# Tuning a minibinder against a Paracoccus BLUF domain protein

Target sequence: MQLTRLVYASNHGGIDIDTLREISEISTANNSRDGITGFLVASEEDFMEFLEGSRTAIAQSFIRIVQDDRHRHIRVLLAGPIKSRICANWTMHSVELAQIDADIMTRYWVNGSFSPDELSAEELETLCFELCSTASKHPEISPFTTPKS

Starting binder, 70 residues: QPRYDLDLEEFLNNENGNYDPIVILAYVAARLKVPLEELIERFDKLDKKEQKEYLKELIKKVEEEEKKEQ

Structure prediction before any mutation:
Amino acid sequence: MQLTRLVYASNHGGIDIDTLREISEISTANNSRDGITGFLVASEEDFMEFLEGSRTAIAQSFIRIVQDDRHRHIRVLLAGPIKSRICANWTMHSVELAQIDADIMTRYWVNGSFSPDELSAEELETLCFELCSTASKHPEISPFTTPKS
Amino acid sequence: QPRYDLDLEEFLNNENGNYDPIVILAYVAARLKVPLEELIERFDKLDKKEQKEYLKELIKKVEEEEKKEQ
């Protein structure tokens, strides 16, 4: 079985917290069913989503993303095979800016501005690993995530 | 008009690692409304040079369909 990682960014055109929570709940149910683990961040202008799963599951999820009007200007930042997951315990976790660890915010959200397009592949992987690791330390960050055993 | 597309030229010219073309096939399937499985089946029968040309052809078809909708 080949595992695949997909990281993409998209413009959401403005999203409120209730809508983000709804998207996260629906995504958690779908991802749990499909064996996808991952993380969704909503910044002021963009989504950034990190997904890991089987090649076919990731492709089918991406079809839904492309067809969703809430995802504009989709940019694929990473897409390729991996040996193991880094977010294996999260079926989906939405993160509001206020929930992000202050240490991460000072390195990646300068003056409240975040553009994942400007990160190198190495920087992006490091950020995603830190977000997954930080969520483990702060239970309040993961109200929508179902751990995998 | 605002651009709502994937920048696929960066994928086709990527030198930095293993990129899985399944994401490009998924994008094409979504935009042209063709079953993903049909694209995978045809793609997997091609050698690497033919696969690259097939992806370029599919992207061109997506761009042509978008112009018809204008």
């Amino acid at each position: 079985m080949q595992l695949t990682r997909l990281v993409y960014a998209s413009n959401h055109g403005g999203i409120d917290i209730d809508t983000l929570r709804e998207i996260s709940e629906i995504s958690t149910a779908n991802n749990s069913r499909d064996g996808i683990t991952g993380f969704l961040v909503a910044s002021e202008e963009d989504f950034m989503e990190f997904l890991e799963g089987s090649r076919t599951a990731i492709a089918q999820s991406f079809i839904r993303i492309v067809q969703d009007d809430r995802h504009r200007h989709i940019r694929v930042l990473l897409a390729g095979p991996i040996k193991s997951r880094i977010c294996a315990n999260w079926t989906m976790h939405s993160v509001e800016l206020a929930q992000i660890d202050a240490d991460i915010m000072t390195r990646y959200w300068v003056n409240g501005s975040f553009s994942p397009d400007e990160l190198s592949a190495e920087e992006l992987e490091t950020l995603c690993f830190e977000l997954c690791s930080t969520a483990s330390k702060h239970p309040e960050i993961s109200p929508f995530t179902t751990p995998k055993s | 008009q605002p651009r709502y597309d994937l920048d696929l030229e960066e994928f086709l010219n990527n030198e930095n690692g293993n990129y899985d073309p399944i994401v490009i096939l998924a994008y094409v399937a979504a935009r042209l409304k063709v079953p993903l499985e049909e694209l995978i089946e045809r793609f997997d029968k091609l050698d690497k040079k033919e696969q690259k040309e097939y992806l370029k052809e599919l992207i061109k078809k997506v761009e042509e369909e978008e112009k018809k909708e204008q």

The target was a BLUF domain-containing protein from Paracoccus, and the site lay where one of its helices meets a strand. The helix presented Arg55, Ala59, Phe62, Ile63, Val66 and Gln67, and the strand added Val76, Ala79 and Pro81. The starting binder laid its second helix along this largely hydrophobic surface, with Asp20, just before that helix, paired with the target's Arg55.

Every structure and binding effect here was computed, not measured. Each design was built on the best one so far, the template, and compared with it.

## 1. Asn18 to Gly

The binder's Asn18, in a loop, rested against the target's Pro81. Predicted affinity decreased after the swap to Gly. The glycine made a backbone hydrogen bond with the target's Gly80, but the Pro81 contact disappeared, as did that between binder Phe11 and target Val76. Lost packing and a floppier loop probably outweighed the gains.

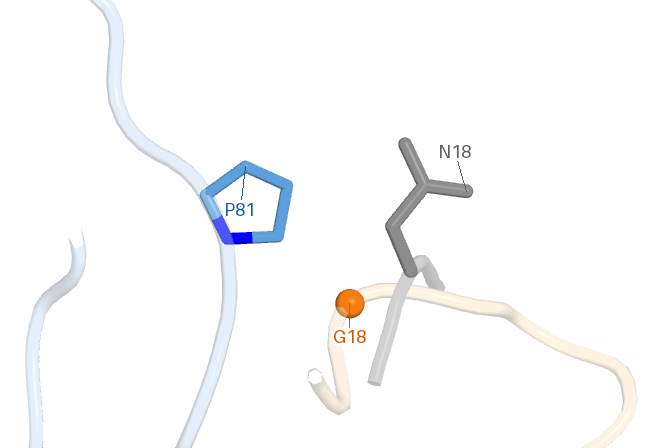
Asn18 to Gly beside the target's Pro81, with the old side chain gray, the new residue orange and target residues blue. Only one of the repeated predictions is pictured each time, with dashes for its possible hydrogen bonds; the text follows the consensus of the predictions, so the two can differ.

## 2. Tyr19 to Phe and Ala29 to Gly

Binder Tyr19, in the same loop, grazed the target's Ala79, while Ala29, in the second helix, grazed its Ile63. The short version for this pair was likely worse binding. Phe19 only brushed the target's Ala79 and Pro81, Gly29 made no lasting contact, and binder Arg31 left target Val66. Glycine tends to destabilize helices, but either swap could have been responsible.

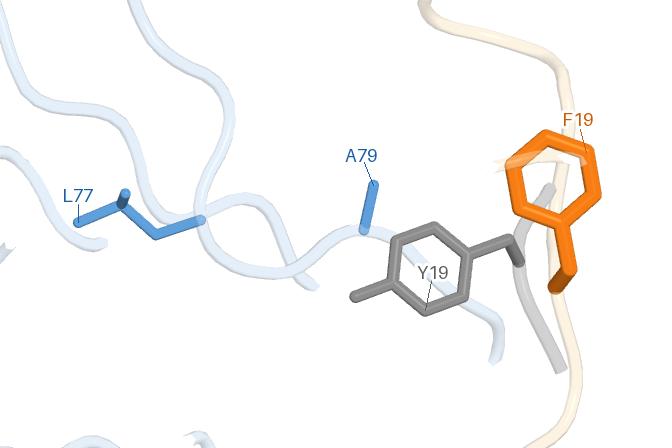
Tyr19 to Phe, with the target's Leu77 and Ala79.

## 3. Arg3 to His and Tyr27 to Met

Arg3, near the binder's N-terminus, lightly touched the target's His73, and helical Tyr27 lay against its Phe62 and Val66. On this prediction, the swaps made binding much weaker. His3 formed backbone hydrogen bonds with the target's His73 and Ile74, but Met27 had no consistent partner. Losing a broad ring from the hydrophobic patch was a plausible cause, though losing the arginine may also have mattered.

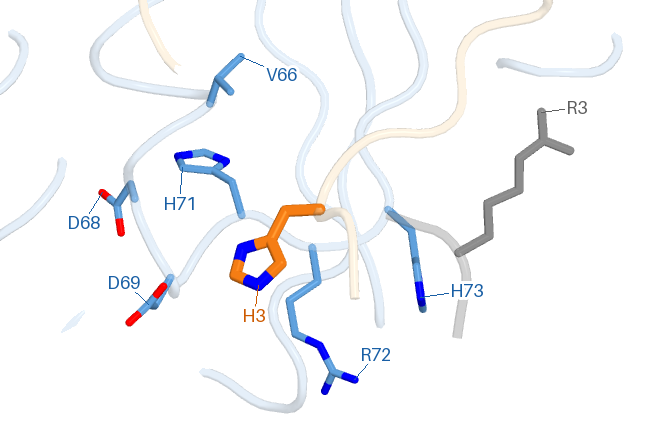
Arg3 to His near the target's Val66, Asp68, Asp69 and His71 to His73, with the old binder laid onto the new pose.

## 4. Tyr4 to Trp and Val23 to Ile

Tyr4, in the binder's N-terminal loop, just reached the target's His73, while Val23, in the second helix, sat against its Phe62, Val76 and Ala79. Modelled engagement of the target intensified, and this design became the template.

Trp4 settled against the target's Phe62 and Val76. Ile23 kept Phe62 and Ala79, gave up Val76 and reached the target's Leu6. The binder's own Leu6 and Phe11 left Val76, while its Arg3 gained a backbone hydrogen bond with target Ile74. The larger side chains probably filled the surface between helix and strand better, though this design could not divide the credit.

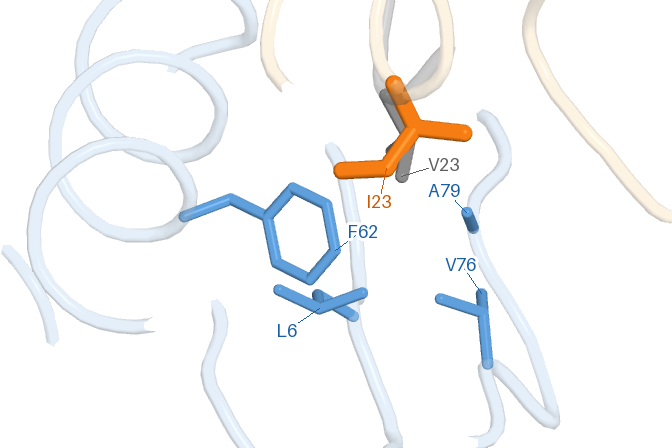
Val23 to Ile among the target's Leu6, Phe62, Val76 and Ala79.

## 5. Asp20 to Tyr and Tyr27 to Glu

Binder Asp20 made a salt bridge with the target's Arg55 and a backbone hydrogen bond with its Ala79, and Tyr27 now leaned on target Val66. This binder was expected to bind far less avidly than the template. It could not be placed reliably, so there were no new contacts to read. Removing a charge pair and bringing a carboxylate to a hydrophobic patch could each have been costly.

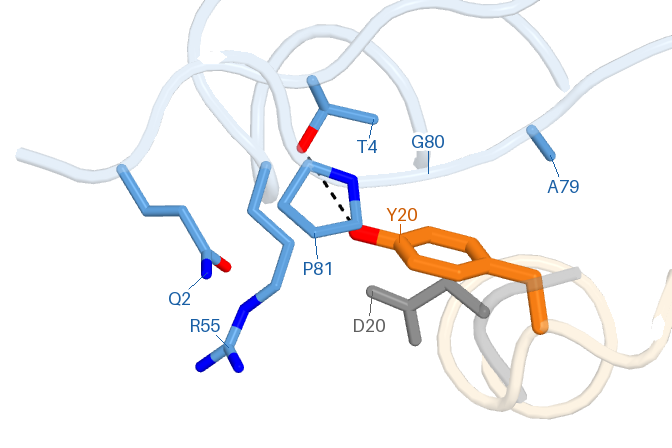
Asp20 to Tyr, with target residues including Thr4, Arg55, Ala79 and Gly80.

## 6. Tyr19 to Trp and Ile23 to Gln

In this template, binder Tyr19 contacted the target's Val76, and Ile23 nestled among its Leu6, Phe62 and Ala79. Predicted affinity fell sharply with these swaps, and no dependable binding arrangement emerged. Glutamine's amide would be poorly satisfied among those nonpolar neighbours, although the bulkier Trp19 might also have crowded the strand.

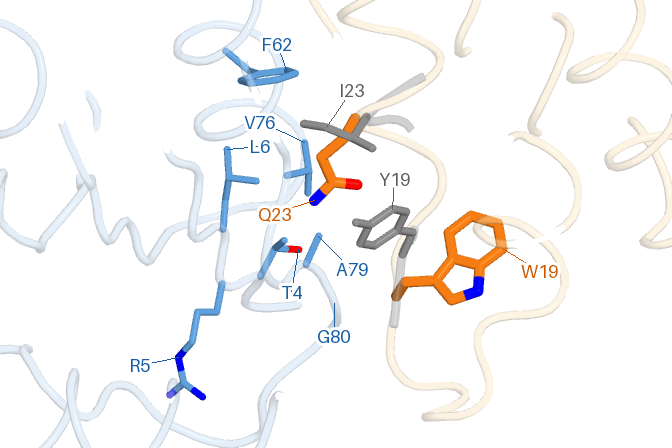
Ile23 to Gln and Tyr19 to Trp, with target residues including Leu6, Phe62, Val76 and Ala79.

## 7. Gly17 to Lys

Gly17 lay in the loop leading to the binder's second helix and had no regular contact with the target. The verdict for lysine was likely better binding, and the design became the template, carrying Trp4, Lys17 and Ile23. Lys17 only skimmed the target's Leu77, while binder Leu36 gained a contact with target Gln60. The contacts explained little, but replacing glycine may have steadied the loop.

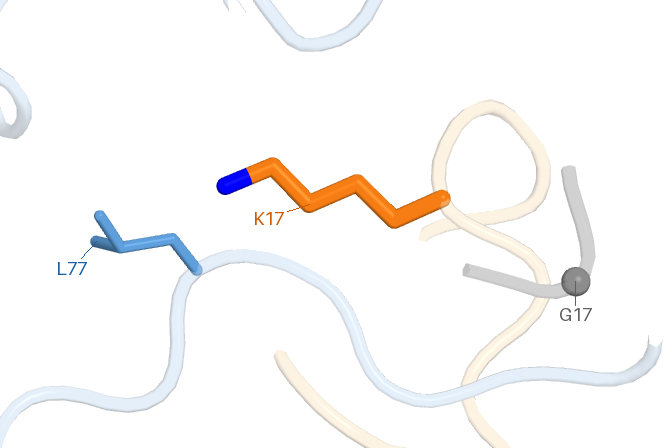
Gly17 to Lys beside the target's Leu77, with the old binder laid onto the new pose.

## 8. Leu36 to Glu

Leu36, in the binder's third helix, covered the target's Ala59, Gln60 and Ile63. By this calculation, the swap weakened binding. Glu36 retained only Ile63, and binder Ala29 lost its hold on that same residue. A charged side chain was probably a poor cover for this mostly nonpolar face of the target helix.

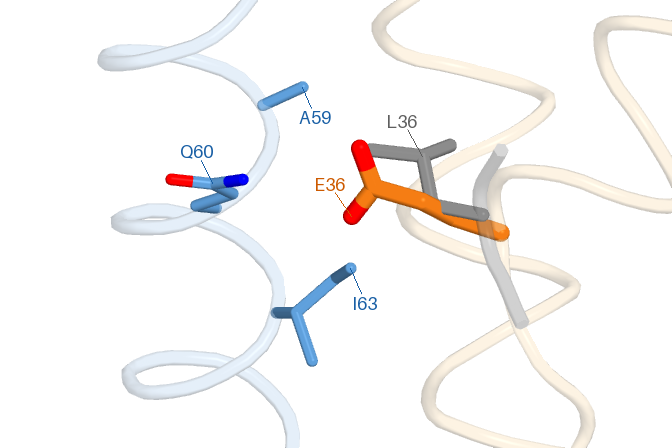
Leu36 to Glu against the target's Ala59, Gln60 and Ile63.

## 9. Asp5 to Asn and Val34 to Ile

Both were binder loop residues: Asp5 brushed the target's His73 and Ile74, and Val34 stood clear of the interface. Computed engagement of the target waned. Asn5 made a backbone hydrogen bond with target Ile74 and lay against Arg75, while Ile34 still found no partner. The added contacts did not account for the decline, but losing a negative charge near the target's Arg75 might have.

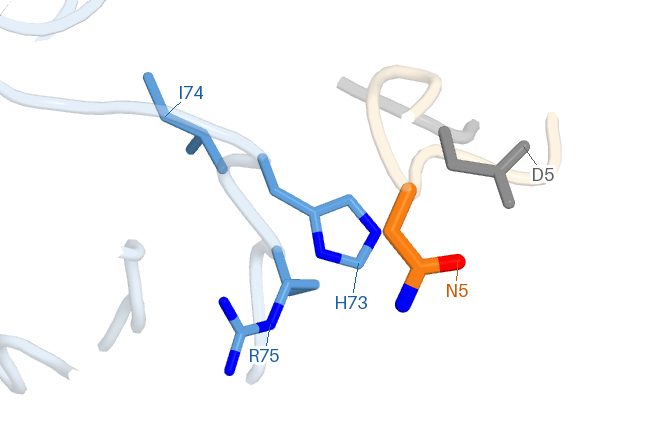
Asp5 to Asn beside the target's His73, Ile74 and Arg75.

## 10. Asp5 to Asn and Lys48 to Pro

The same swap at binder Asp5, beside the target's His73 and Ile74, was paired with one at Lys48, a fourth-helix residue outside the interface. This binder was predicted to bind less avidly than the template. Asn5 only grazed target Ile74 and Arg75, and Pro48 stayed away from the target. Proline can disturb a helix, but its effect could not be separated from that of the lost charge at position 5.

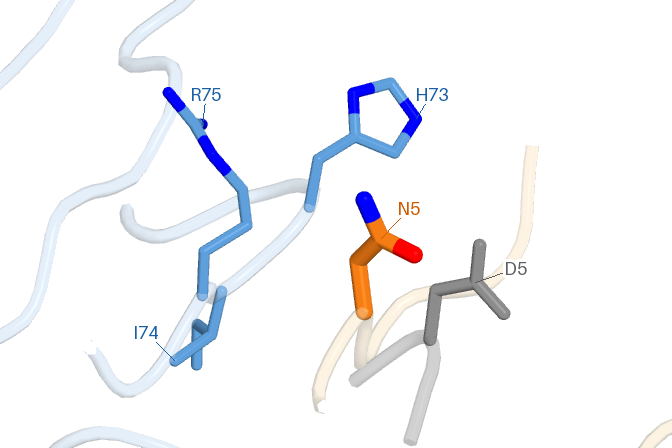
Asp5 to Asn, with the target's His73, Ile74 and Arg75.

## 11. Asp20 to Arg and Leu36 to Arg

Binder Asp20 held the target's Arg55 and the backbone of its Ala79, while Leu36 lay across its Ala59, Gln60 and Ile63. Modelled affinity dropped steeply, and the binder's position became uncertain. Arg20 would have set like charge against the target's Arg55, and Arg36 would have put a charge where glutamate had already fared poorly. Both may have contributed.

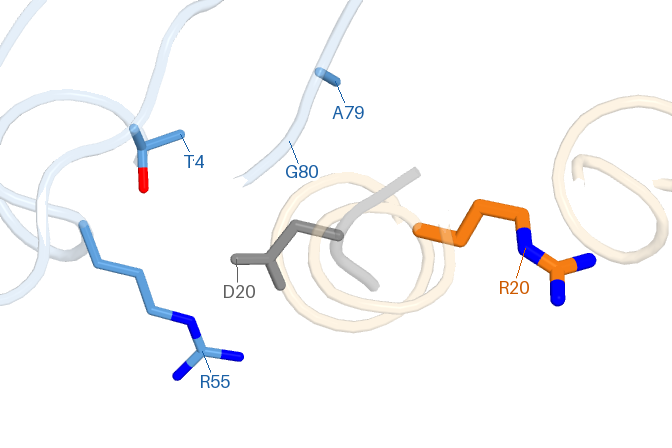
Asp20 to Arg near the target's Thr4, Arg55, Ala79 and Gly80, with the variant laid onto the earlier design's pose.

## 12. Trp4 to Tyr

This swap restored the binder's original residue in place of Trp4, which rested on the target's Phe62 and Val76. In brief, binding was likely worse. Tyr4 shifted to the target's Val66 and Ile74 and hydrogen bonded to the Val66 backbone, a bond that binder Arg3 lost. Binder Ile23 also lost target Leu6. This isolated a benefit from tryptophan, probably because its larger ring spanned helix and strand.

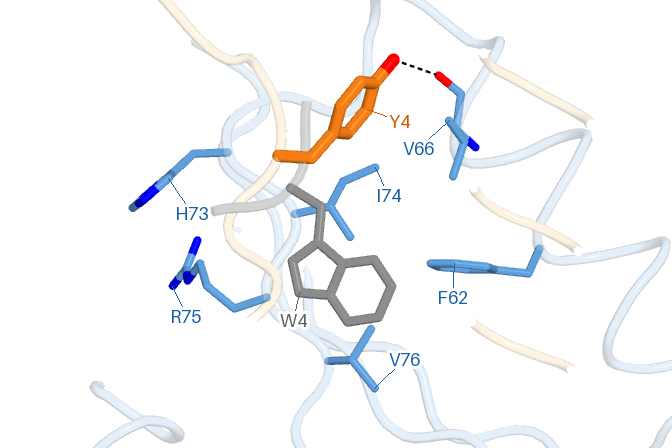
Trp4 to Tyr, with the target's Phe62, Val66 and His73 to Val76.

## 13. Glu63 to Lys

The binder's Glu63, in its fourth helix, had no persistent contact with the target. On this prediction, reversing its charge made binding weaker. Lys63 was equally uninvolved, although binder Tyr19 and Ala29 lost their contacts with target Ala79 and Ile63, respectively. Nothing local explained the result, so any effect was presumably indirect.

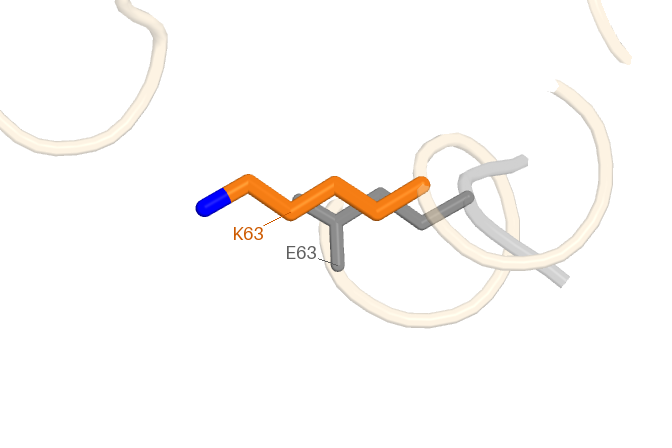
Glu63 to Lys in the binder, with no target residue near enough to be drawn.

## 14. Ile23 to Trp and Arg31 to Trp

Both sat in the binder's second helix, Ile23 against the target's Leu6, Phe62 and Ala79, and Arg31 against its Val66. Predicted engagement fell away markedly. Trp23 kept target Leu6 and Phe62 and traded Ala79 for Val76, while binder Trp4 lost both Phe62 and Val76. Trp31 made no stable contact. The tryptophans at 4 and 23 appeared to compete for one surface, though losing Arg31 may have added to the cost.

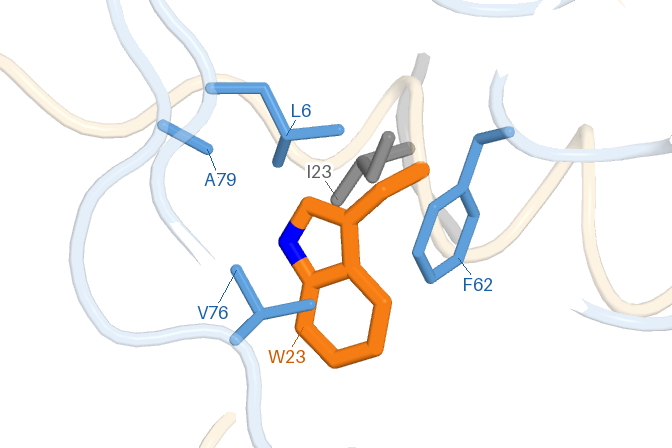
Ile23 to Trp among the target's Leu6, Phe62, Val76 and Ala79.

## 15. Asp20 to Asn and Leu36 to Arg

These swaps again removed binder Asp20, the salt-bridge partner of the target's Arg55, and Leu36, which covered its Ala59, Gln60 and Ile63. The variant was expected to bind much less avidly than the template, and its placement was unreliable. Asparagine keeps aspartate's shape without its charge, suggesting that the charge mattered, but the accompanying Arg36 left that unproven.

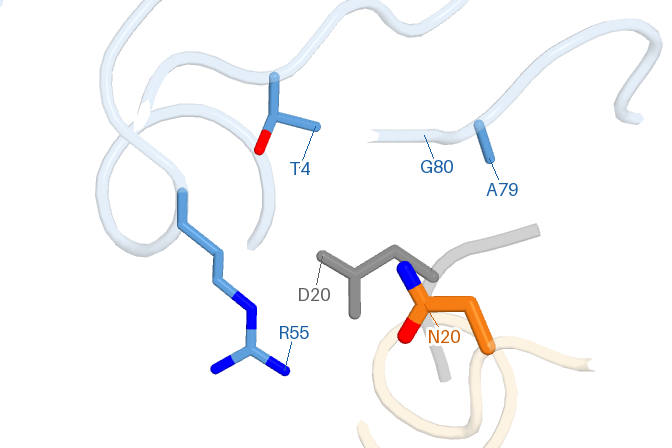
Asp20 to Asn near the target's Thr4, Arg55, Ala79 and Gly80, with the variant laid onto the earlier design's pose.

## 16. Asp5 to Asn

Here binder Asp5, in light contact with the target's His73 and Ile74, was changed alone. Computed affinity decreased, even though Asn5 made a backbone hydrogen bond with target Ile74. This swap was therefore unfavorable by itself and could have contributed to both earlier paired results. The carboxylate may have offered a longer-range attraction to the target's Arg75.

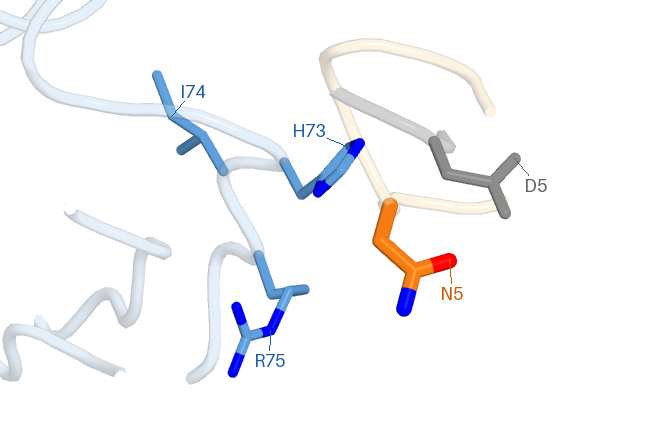
Asp5 to Asn as a single swap, beside the target's His73, Ile74 and Arg75.

## 17. Phe11 to Gly

Phe11, in the binder's first helix, no longer touched the target consistently in this template. The summary for glycine was likely worse binding. Gly11 made no contact either, but binder Arg3 lost its hydrogen bonds to the backbone of target Val66 and Ile74, and binder Ala29 left target Ile63. The phenylalanine probably supported the fold that positioned the N-terminal loop.

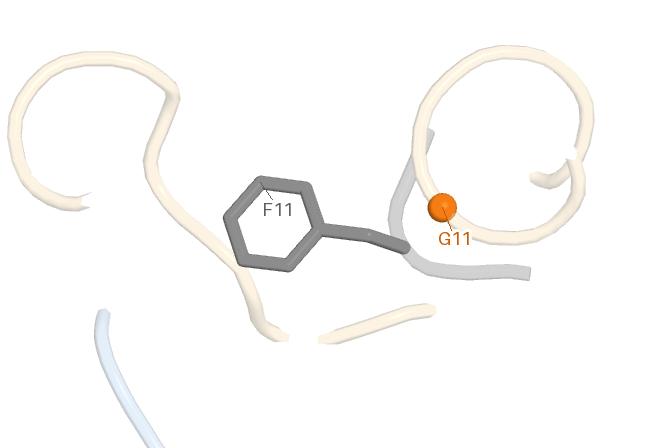
Phe11 to Gly in the binder, with no target residue near enough to be drawn.

## What this target wants

The best binder was design 7, carrying Tyr4 to Trp, Gly17 to Lys and Val23 to Ile. It was predicted to bind far better than the starting design, with a confidently modelled interface.

Final sequence: QPRWDLDLEEFLNNENKNYDPIIILAYVAARLKVPLEELIERFDKLDKKEQKEYLKELIKKVEEEEKKEQ

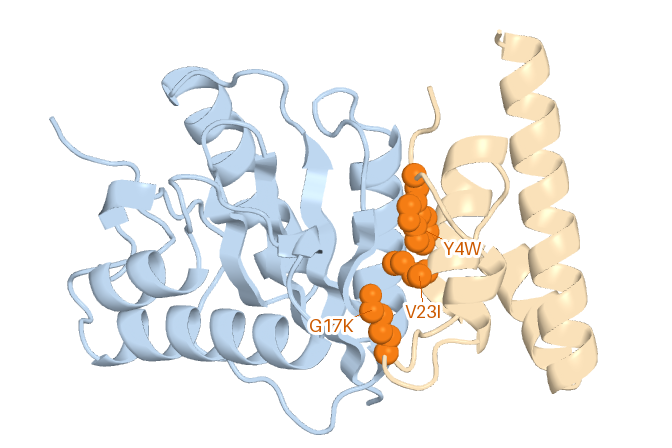
The final complex, with the target pale blue, the binder pale orange and side chains that differ from the start shown as orange spheres.

The predictions favored fitted hydrophobic cover for the target's Leu6, Phe62, Val76 and Ala79, supplied by tryptophan at binder position 4 and a medium aliphatic residue at 23, although isoleucine's own contribution was never isolated. Along the target helix, the binder used alanines at 26, 29 and 30, Tyr27 and Arg31 against Val66, and a nonpolar Leu36 over Ala59, Gln60 and Ile63.

Polar contacts framed this patch. Binder Asp20 paired with target Arg55, binder Glu37 hydrogen bonded to target Gln60, and binder Arg3 bonded to the target backbone at Val66, Asp68, His71 and Ile74. Every design lacking Asp20 scored far worse in the predictions, though each also carried another swap.

The predictions also favored keeping Asp5, Phe11, Asn18 and Glu63 in the binder, and lysine over glycine at 17. They argued against charge at 36 and new glycines and, from paired swaps only, against a polar or oversized residue at 23 or losing the ring at 27. An extra backbone hydrogen bond was not enough to make a design better.